The target is a tautomerase enzyme from Lactobacillaceae.

Target sequence: MPLLRFDLYKAGWEDKSRVKQLLDLSYEVMRETFGAPEGDRYQIVSYHEPEDFIMADTGLGFTRTNQFISLSVRTRPRTTEQKENFYRELVARIHSDLGIDPQDVMINLVSNTDEDWSFGLGKAQFLTGDL
Starting antibody Fv, HC (heavy chain) then LC (light chain), each numbered sequentially: VH: QVQLTESGPGLVAPSQSLSITCTVSGFSLTISGVHWVRQPPGKGLEWLVVIYSYDNKFYNSALKSRLSISKDNSKSQVFLKMNSLQTDDTAMYYCARDLAMEYWGQGTTLTVSS VL: DIELTQSPATLSVTPGDSVSLSCRASQSVGFLFHWYQQKSHESPRLLIKYADLLLSGIPSRFSGSGSGTDFTLSINSVETEDFGMYFCQQSMQQTRTFGGGTKLEIK

Predicted structure:
């Protein structure tokens, strides 16, 4: 049940067909590397003006452009190997399919547990046995 | 399971056109791209072309004028066409799934001979 | 196009030897670099993707290293099943290229 949040510069992502491509390829990479079932897809996109979206190069010497992608992922635990595969596969796929430089992709992954999810009705469905 | 299978004419005369088909299963062409790669007898691998899931196409620079690629998502087929064949186009032709080409077909042999 | 130069062209070894195969790119490919093995009468087999990520099912005696322009495939204690051709390939450009190959053969 990974939840993916994409934060994008509005000016660099005006072509919504490219946003659709990003969402589709990210879903496939997430499924393959994290083993999620088909159709297990939760994605949010937010668009920002430059004054509201300040992304440093982290002292790593990167050149960031208006094609920059900040991806936040919340999910129950994955192994280090699964996470590293996700980072490399996703960046490689974004580069090949969308032409975006690897320096423009930042990924932050937050692991949580069964009790941290409520999908609706005020229930923790991983705890009730509904999931 | 992911499978790719090439089919083609086998033998073609010089100056004619090649048409070969890659039939895929275990994945969707709306999700993954497909490459064509050839290997002349006793020689190395030569990348030819890729078609991506959103129909973006990129060609080997030296062969671009003779190549075309298309696909039919509903039939799970990718089609390669190469015009103006010469004897040095004799090779094994493979299709492979992008990205790092983890999955390859068995290949189909093309012989260009009169 | 990015040219990949593999060396040596042929490497003759005895089973049990450890070997390194080199591939150099004419310009940086970052981590978008891959190694393939091809045995006689077979399709190429992906061994390593993204310079150093060993594919599932590939023996741990294989490893990859490098980034940018200089890449190495290492085989610790070569086994008889390892003889064949080895190709490098870059995916940094949309126009992919392969190296010319290194033949690993029995001495």
């Amino acid at each position: 049940m990974p939840l993916l949040r994409f934060d994008l510069y509005k000016a660099g992502w005006e072509d919504k067909s490219r946003v659709k491509q990003l969402l589709d390829l990210s879903y496939e990479v997430m499924r393959e590397t994290f083993g999620a079932p088909e159709g297990d897809r939760y994605q949010i996109v937010s668009y920002h003006e430059p004054e509201d979206f300040i992304m440093a190069d982290t002292g790593l010497g990167f050149t960031r452009t208006n094609q920059f992608i900040s991806l936040s992922v919340r999910t129950r635990p994955r192994t280090t190997e699964q996470k590293e595969n996700f980072y490399r596969e996703l960046v490689a796929r974004i580069h090949s399919d969308l032409g975006i430089d690897p320096q423009d992709v930042m990924i932050n992954l937050v692991s949580n547990t069964d009790e941290d999810w409520s999908f609706g009705l005020g229930k923790a469905q991983f705890l009730t046995g509904d999931l | 399971q992911v499978q790719l299978t090439e089919s083609g004419p086998g033998l073609v005369a010089p100056s004619q056109s090649l048409s070969i088909t890659c039939t895929v299963s275990g994945f969707s062409l709306t999700i993954s791209g497909v490459h064509w790669v050839r290997q002349p007898p006793g020689k190395g691998l030569e990348w030819l072309v890729v078609i991506y899931s959103y129909d973006n196409k990129f060609y080997n620079s030296a062969l671009k004028s003779r190549l075309s690629i298309s696909k039919d998502n509903s039939k799970s087929q990718v089609f390669l066409k190469m015009n103006s064949l010469q004897t040095d186009d004799t090779a094994m032709y493979y299709c492979a799934r992008d990205l790092a080409m983890e999955y390859w077909g068995q290949g189909t042999t093309l012989t260009v001979s009169s | 196009d990015i040219e990949l130069t593999q060396s040596p062209a042929t490497l003759s070894v005895t089973p049990g030897d450890s070997v390194s195969l080199s591939c150099r790119a004419s310009q940086s490919v970052g981590f978008l670099f891959h190694w393939y093995q091809q045995k006689s009468h077979e399709s190429p087999r992906l061994l390593i993707k993204y310079a150093d990520l060993l594919l599932s099912g590939i023996p741990s005696r294989f490893s990859g290293s490098g980034s940018g322009t200089d890449f190495t495939l290492s085989i610790n204690s070569v086994e008889t099943e390892d003889f064949g051709m080895y190709f490098c390939q870059q995916s940094m450009q949309q126009t992919r290229t392969f190296g010319g190959g290194t033949k690993l053969e029995i001495k």

Every structure, contact and binding outcome described here is the output of a structure prediction model, not a laboratory measurement.

Classify the effect of HC Y52L on interface affinity: enhancing, neutral, or detrimental? Y52 sits in CDR-H2 of the starting design, the first incumbent, where its ring packs against the target's S96 and D97.

Result: Predicted to be enhancing, so this variant becomes the incumbent. L52 only grazes S96 and D97, while LC R96 gains a hydrogen bond to S96. That new polar contact may offset the lost packing, though the contacts alone do not fully explain the gain.

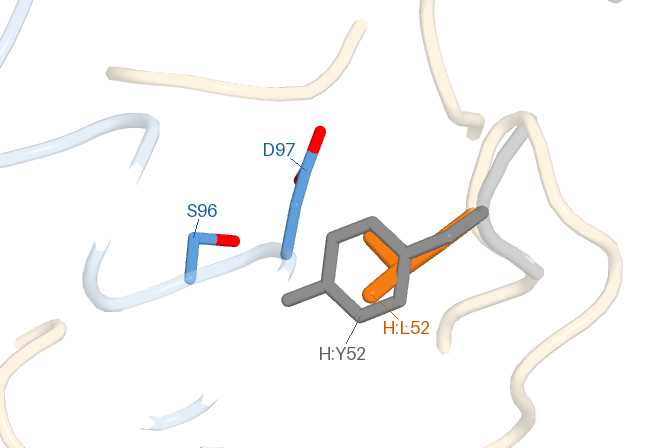
HC Y52L, with the old side chain in gray, the new one in orange and the target's S96 and D97 in blue. Here and below, any dashes link polar atoms that lie close in one sampled model; the text goes by what most predictions agree on, which may be fewer bonds.

Summarise the binding consequence of the LC K49N + L53Q variant for the target. K49, a framework residue beside CDR-L2, forms a salt bridge with the target's E89. L53, in CDR-L2, packs on the target's R88.

Result: Greatly reduced binding is predicted, and the incumbent stays. N49 merely brushes E89, whereas Q53 still packs on R88. LC Q94 gains a side-chain hydrogen bond to the backbone of S96, but this does not rescue the variant. The likeliest cause is the lost salt bridge, since asparagine carries no charge to pair with E89, but the two mutations are not separated.

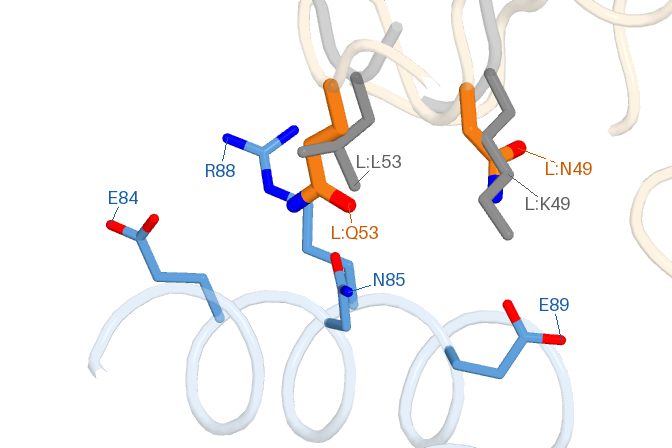
LC K49N and L53Q, with the target's E84, N85, R88 and E89.

Does the combination of HC S32E, HC S53K, HC L99A and LC L53F strengthen the binding of the binder to the target? In the incumbent, S32 (CDR-H1) lightly touches the target's R93 and S53 (CDR-H2) lightly touches D97. L99 (CDR-H3) packs on A92 and R93, and LC L53 packs on R88.

Result: No, binding is predicted to get much weaker, and the incumbent is kept. The model cannot place this variant with confidence, so there are no new contacts to interpret. Trimming L99 to alanine removes nonpolar bulk and may contribute, but four mutations change together and none can be singled out.

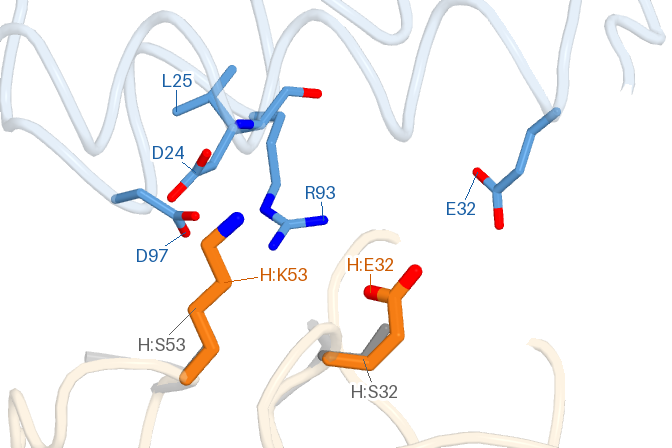
HC S32E and S53K, laid onto the earlier design's pose, with the target's D24, L25, E32, R93 and D97.

Classify the effect of HC G33Q, HC N56Q, LC L32M and LC Q93N, made together, on interface affinity: enhancing, neutral, or detrimental? G33 (CDR-H1) and LC Q93 (CDR-L3) have no steady contact with the target. N56 (CDR-H2) grazes the target's D97, and LC L32 (CDR-L1) packs on A92 and H95.

Result: Expected to be enhancing, and this variant is the new incumbent. Q33 now grazes R93, S96 and D97, and Q56 grazes Q21 and D97. M32 keeps the packing of its predecessor, and N93 still makes no steady contact. Elsewhere, HC L52 packs on D97, and the acidic HC D98 now lies near the target's E32 instead of D97. The longer, polar Q33 may help by reaching a polar patch that glycine cannot, but the gain belongs to the set.

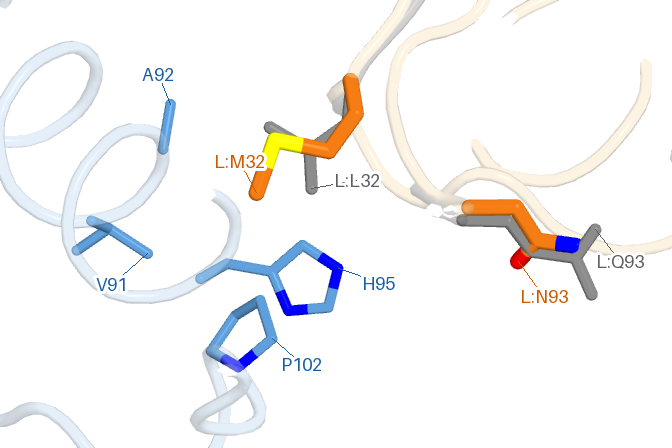
LC L32M and Q93N, with the target's V91, A92, H95 and P102.

Summarise the binding consequence of the HC I31T variant for the target. I31, in CDR-H1, packs on the target's E28, and its backbone hydrogen-bonds to R93.

Result: Essentially unaltered binding is predicted, and the incumbent stays. T31 keeps both contacts. Because the hydrogen bond comes from the backbone, it need not depend on which of these two side chains is present.

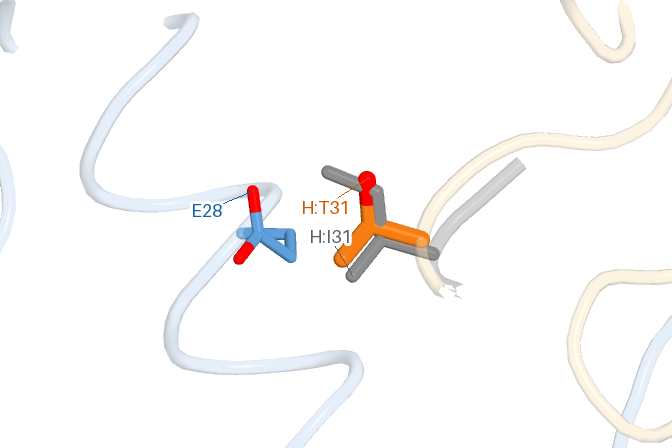
HC I31T, with the target's E28.

Does pairing LC F31N with LC R96H strengthen the binding of the binder to the target? F31, in CDR-L1, packs on the target's R88 and V91. R96, in CDR-L3, hydrogen-bonds to S96.

Result: No, the prediction is for much weaker binding, and the incumbent stands. The variant has no reliably modelled pose. Asparagine lacks the aromatic surface that F31 offers to R88 and V91, which is a plausible cause, but the change at R96 may matter as well.

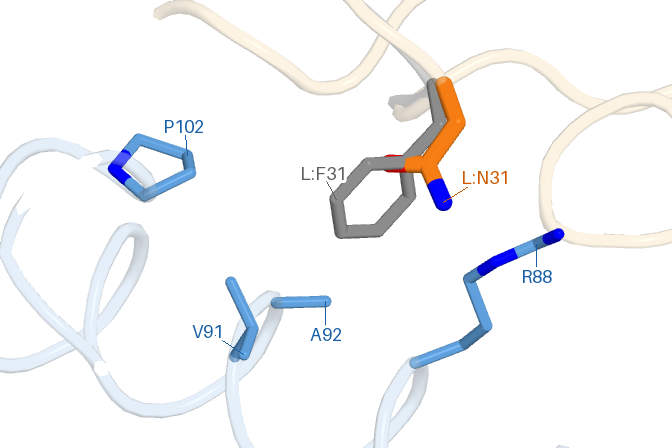
LC F31N, laid onto the earlier design's pose, with the target's R88, V91, A92 and P102.

Classify the effect of HC I31T, HC Y54S, LC M92F and LC R96W, made together, on interface affinity: enhancing, neutral, or detrimental? I31 packs on the target's E28 and has a backbone hydrogen bond to R93. Y54 (CDR-H2) hydrogen-bonds to K20 and D24 and packs on Q21. LC M92 (CDR-L3) packs on H95 and has a backbone hydrogen bond to it, while LC R96 hydrogen-bonds to S96.

Result: Strongly detrimental, by prediction, and the incumbent is unchanged. T31 keeps E28 but loses the bond to R93. S54 reaches only Q21, F92 packs on H95 without the backbone bond, and W96 has no steady contact. New hydrogen bonds from the LC N93 backbone to H95 and from the Q94 side chain to the backbone of S96 do not compensate. I31T alone is neutral, so the loss probably lies largely with the other three; serine is too small to replace Y54's broad contact.

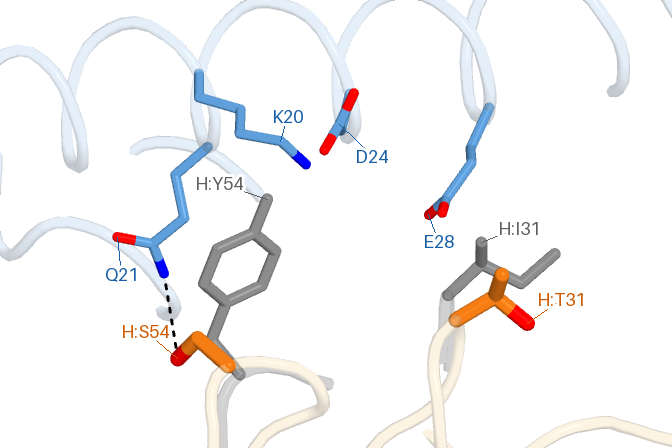
HC I31T and Y54S, with the target's K20, Q21, D24 and E28.

Summarise the binding consequence of the HC I31D + L99Q variant for the target. I31 packs on the target's E28 with a backbone hydrogen bond to R93, and L99 packs on A92 and S96.

Result: Severely reduced binding is predicted, and the incumbent holds. D31 still lies against E28 but loses the bond to R93. Q99 stays on A92 and hydrogen-bonds to S96, while LC R96 loses its own bond to S96. HC Y54 now packs on D24, LC Q94 bonds to the S96 backbone, and HC D98 is no longer close to E32. Placing acidic D31 against acidic E28 is a likely penalty, though L99Q may share the blame.

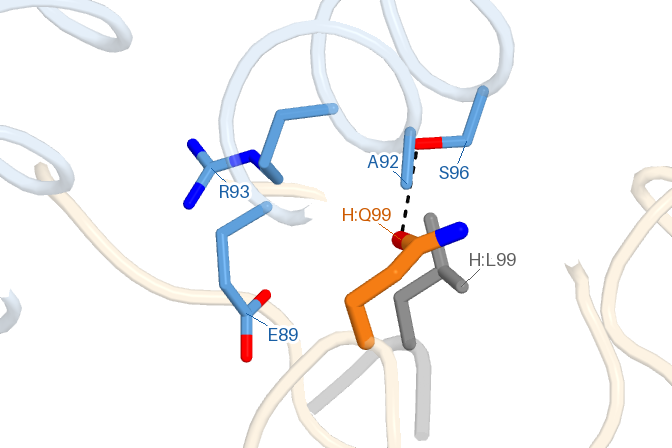
HC L99Q, with the target's E89, A92, R93 and S96.

Does LC Y50R strengthen the binding of the binder to the target? Y50, in CDR-L2, packs on the target's R88, E89 and A92, hydrogen-bonds to E89, and has a backbone hydrogen bond to R88.

Result: No, binding is predicted to become much weaker, and the incumbent remains. No trustworthy pose emerges for R50. This mutation stands alone, so the loss can be assigned to it: arginine gives up the aromatic ring and brings positive charge close to R88, which probably outweighs any attraction to E89.

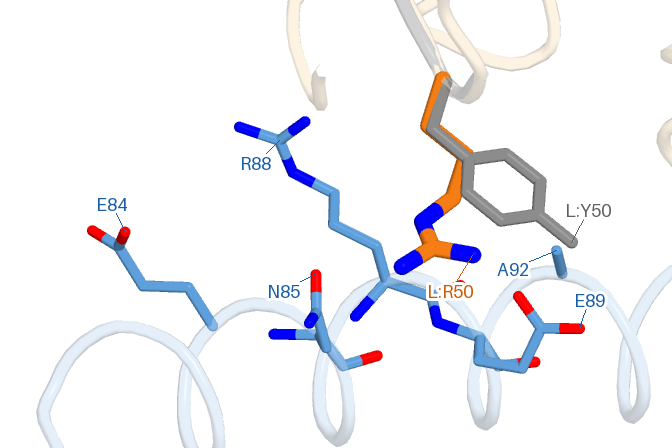
LC Y50R, laid onto the earlier design's pose, with the target's E84, N85, R88, E89 and A92.

Classify the effect of HC D98Y with HC L99R on interface affinity: enhancing, neutral, or detrimental? Both residues are in CDR-H3. D98 lies close to the target's E32, a pairing of like charges, and L99 packs on A92 and S96.

Result: Detrimental by a wide margin, according to the model, and the incumbent is retained. The pose is too uncertain to read contacts from. Removing the negative charge of D98 might have been expected to help, so the charged replacement for nonpolar L99 is a reasonable suspect, but the pair does not settle it.

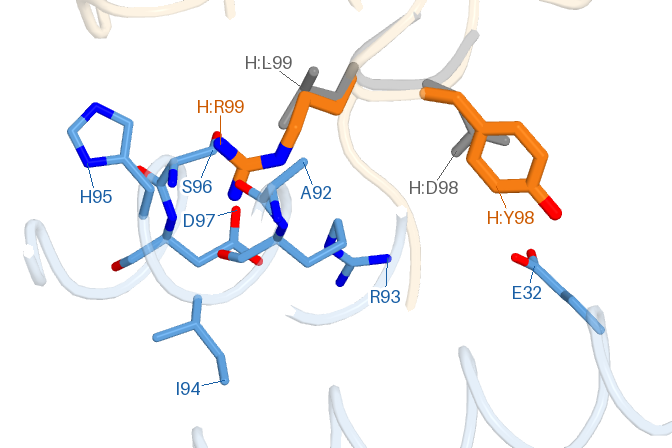
HC D98Y and L99R, laid onto the earlier design's pose, with the target's E32, A92, R93, I94, H95, S96 and D97.

Summarise the binding consequence of the HC I31M + LC F31Y variant for the target. HC I31 packs on the target's E28, with a backbone hydrogen bond to R93, and LC F31 packs on R88 and V91.

Result: Binding is predicted to be about unaltered, and the incumbent stays. M31 packs on D24, Y27 and E28 and keeps the bond to R93. LC Y31 retains R88, gains a side-chain hydrogen bond to its backbone, and gives up V91. HC Y54 also packs on D24, and HC R97 forms a salt bridge with E28. Gains and losses may simply cancel.

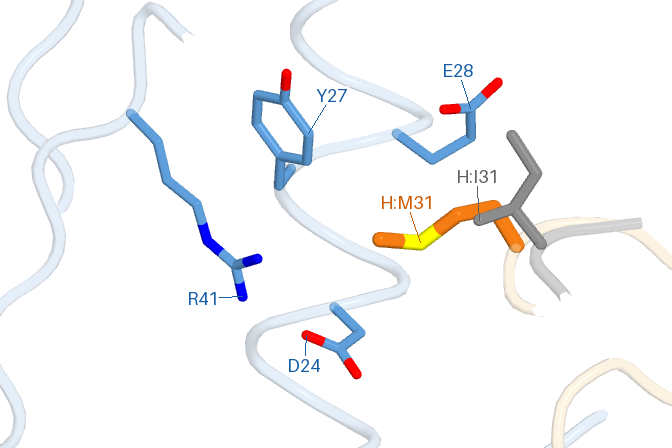
HC I31M, with the target's D24, Y27, E28 and R41.

Does HC F58S combined with LC Y50V strengthen the binding of the binder to the target? F58, in CDR-H2, only grazes the target's S96. LC Y50 packs on R88, E89 and A92 and hydrogen-bonds to E89 and, through its backbone, to R88.

Result: No, much weaker binding is predicted, and the incumbent is kept. Again the pose is not dependable. Valine has neither the ring nor the hydroxyl of Y50, so that change is the likelier culprit, though F58S is not tested separately.

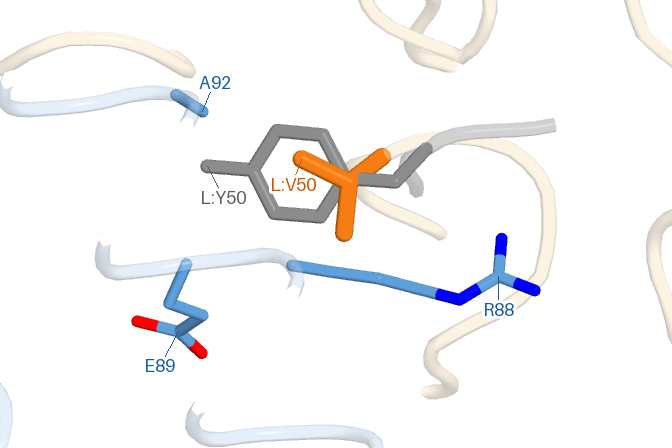
LC Y50V, with the target's R88, E89 and A92.

Classify the effect of HC Y54L, HC F58L, HC L99I and LC Y50G, made together, on interface affinity: enhancing, neutral, or detrimental? Y54 hydrogen-bonds to the target's K20 and D24 and packs on Q21; F58 grazes S96; L99 packs on A92 and S96. LC Y50 holds R88, E89 and A92 as before.

Result: Predicted to be heavily detrimental, leaving the incumbent in place. The model settles on no clear pose. Y50G deletes an entire side chain and Y54L removes a polar group, so both are plausible contributors, but their shares are unknown.

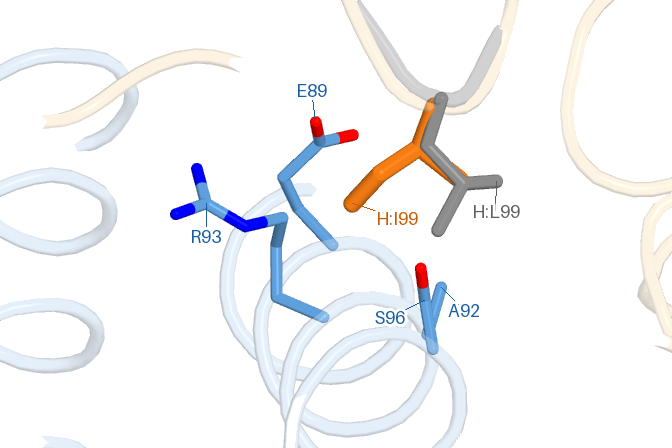
HC L99I, laid onto the earlier design's pose, with the target's E89, A92, R93 and S96.

Summarise the binding consequence of the HC I31T + LC G30N variant for the target. HC I31 packs on the target's E28 and has a backbone hydrogen bond to R93, while LC G30, in CDR-L1, has no steady contact.

Result: Enhanced binding is predicted, and this variant becomes the incumbent. T31 preserves both contacts, and N30 lightly touches P102. Since I31T alone is neutral, the improvement points to G30N or to the pair acting together; so slight a contact hardly explains it.

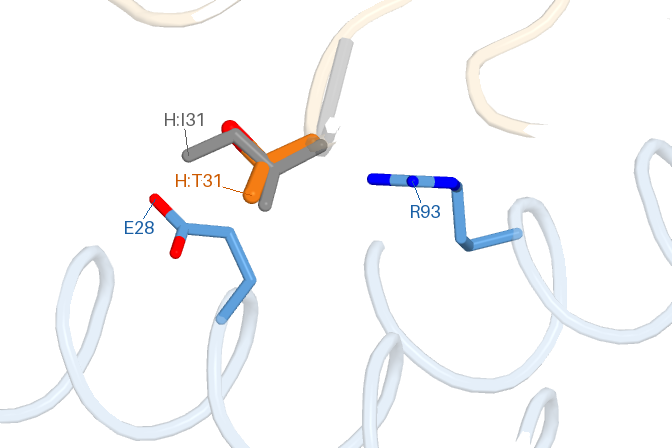
HC I31T, with the target's E28 and R93.

This last variant is the overall best, and it is predicted to bind far better than the starting design.

Final antibody Fv, HC then LC: VH: QVQLTESGPGLVAPSQSLSITCTVSGFSLTTSQVHWVRQPPGKGLEWLVVILSYDQKFYNSALKSRLSISKDNSKSQVFLKMNSLQTDDTAMYYCARDLAMEYWGQGTTLTVSS VL: DIELTQSPATLSVTPGDSVSLSCRASQSVNFMFHWYQQKSHESPRLLIKYADLLLSGIPSRFSGSGSGTDFTLSINSVETEDFGMYFCQQSMNQTRTFGGGTKLEIK

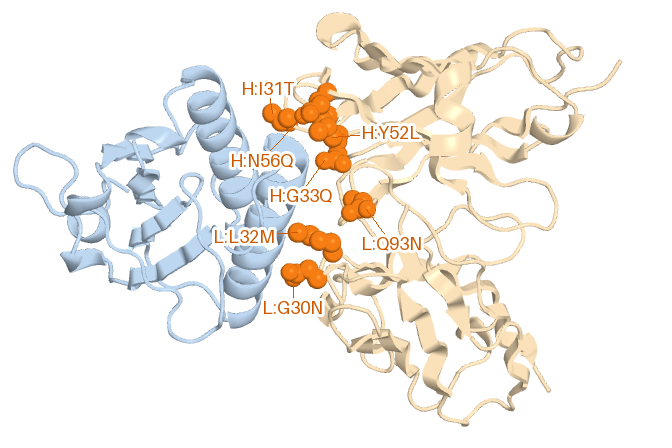
The whole final complex, with the target in pale blue, the binder in pale orange and the side chains that differ from the start as orange spheres.

What does this target want from a binder? The predictions favor a mixed surface that answers its charged helices with aromatic, nonpolar and oppositely charged side chains. LC Y50 is the clearest requirement: arginine alone fails there, and valine and glycine fail in combinations, so the tyrosine over R88, E89 and A92 is best kept. Beside it, LC K49 pairs with E89 and LC D52 with R88; losing the lysine's charge looks costly, though only a double mutation tests it, and D52 is never varied.

An aromatic residue suits LC 31, where tyrosine is tolerated alongside another change and asparagine appears in a failed pair. HC L99 seems to need its nonpolar leucine against A92, as alanine, glutamine, arginine and isoleucine all occur in losing variants, but never alone. HC Y54, which reaches K20, Q21 and D24, and LC R96, which bonds to S96, also look worth keeping, with the same caveat.

Other positions are more forgiving. HC 31 accepts isoleucine or threonine, and probably methionine, but an acid facing E28 is best avoided. HC 52 favors leucine over tyrosine. Glutamine at HC 33 hydrogen-bonds to S96 in the final model, although its benefit is seen only within a group. HC D98 still sits near E32, an apparent charge mismatch whose best replacement remains an open question.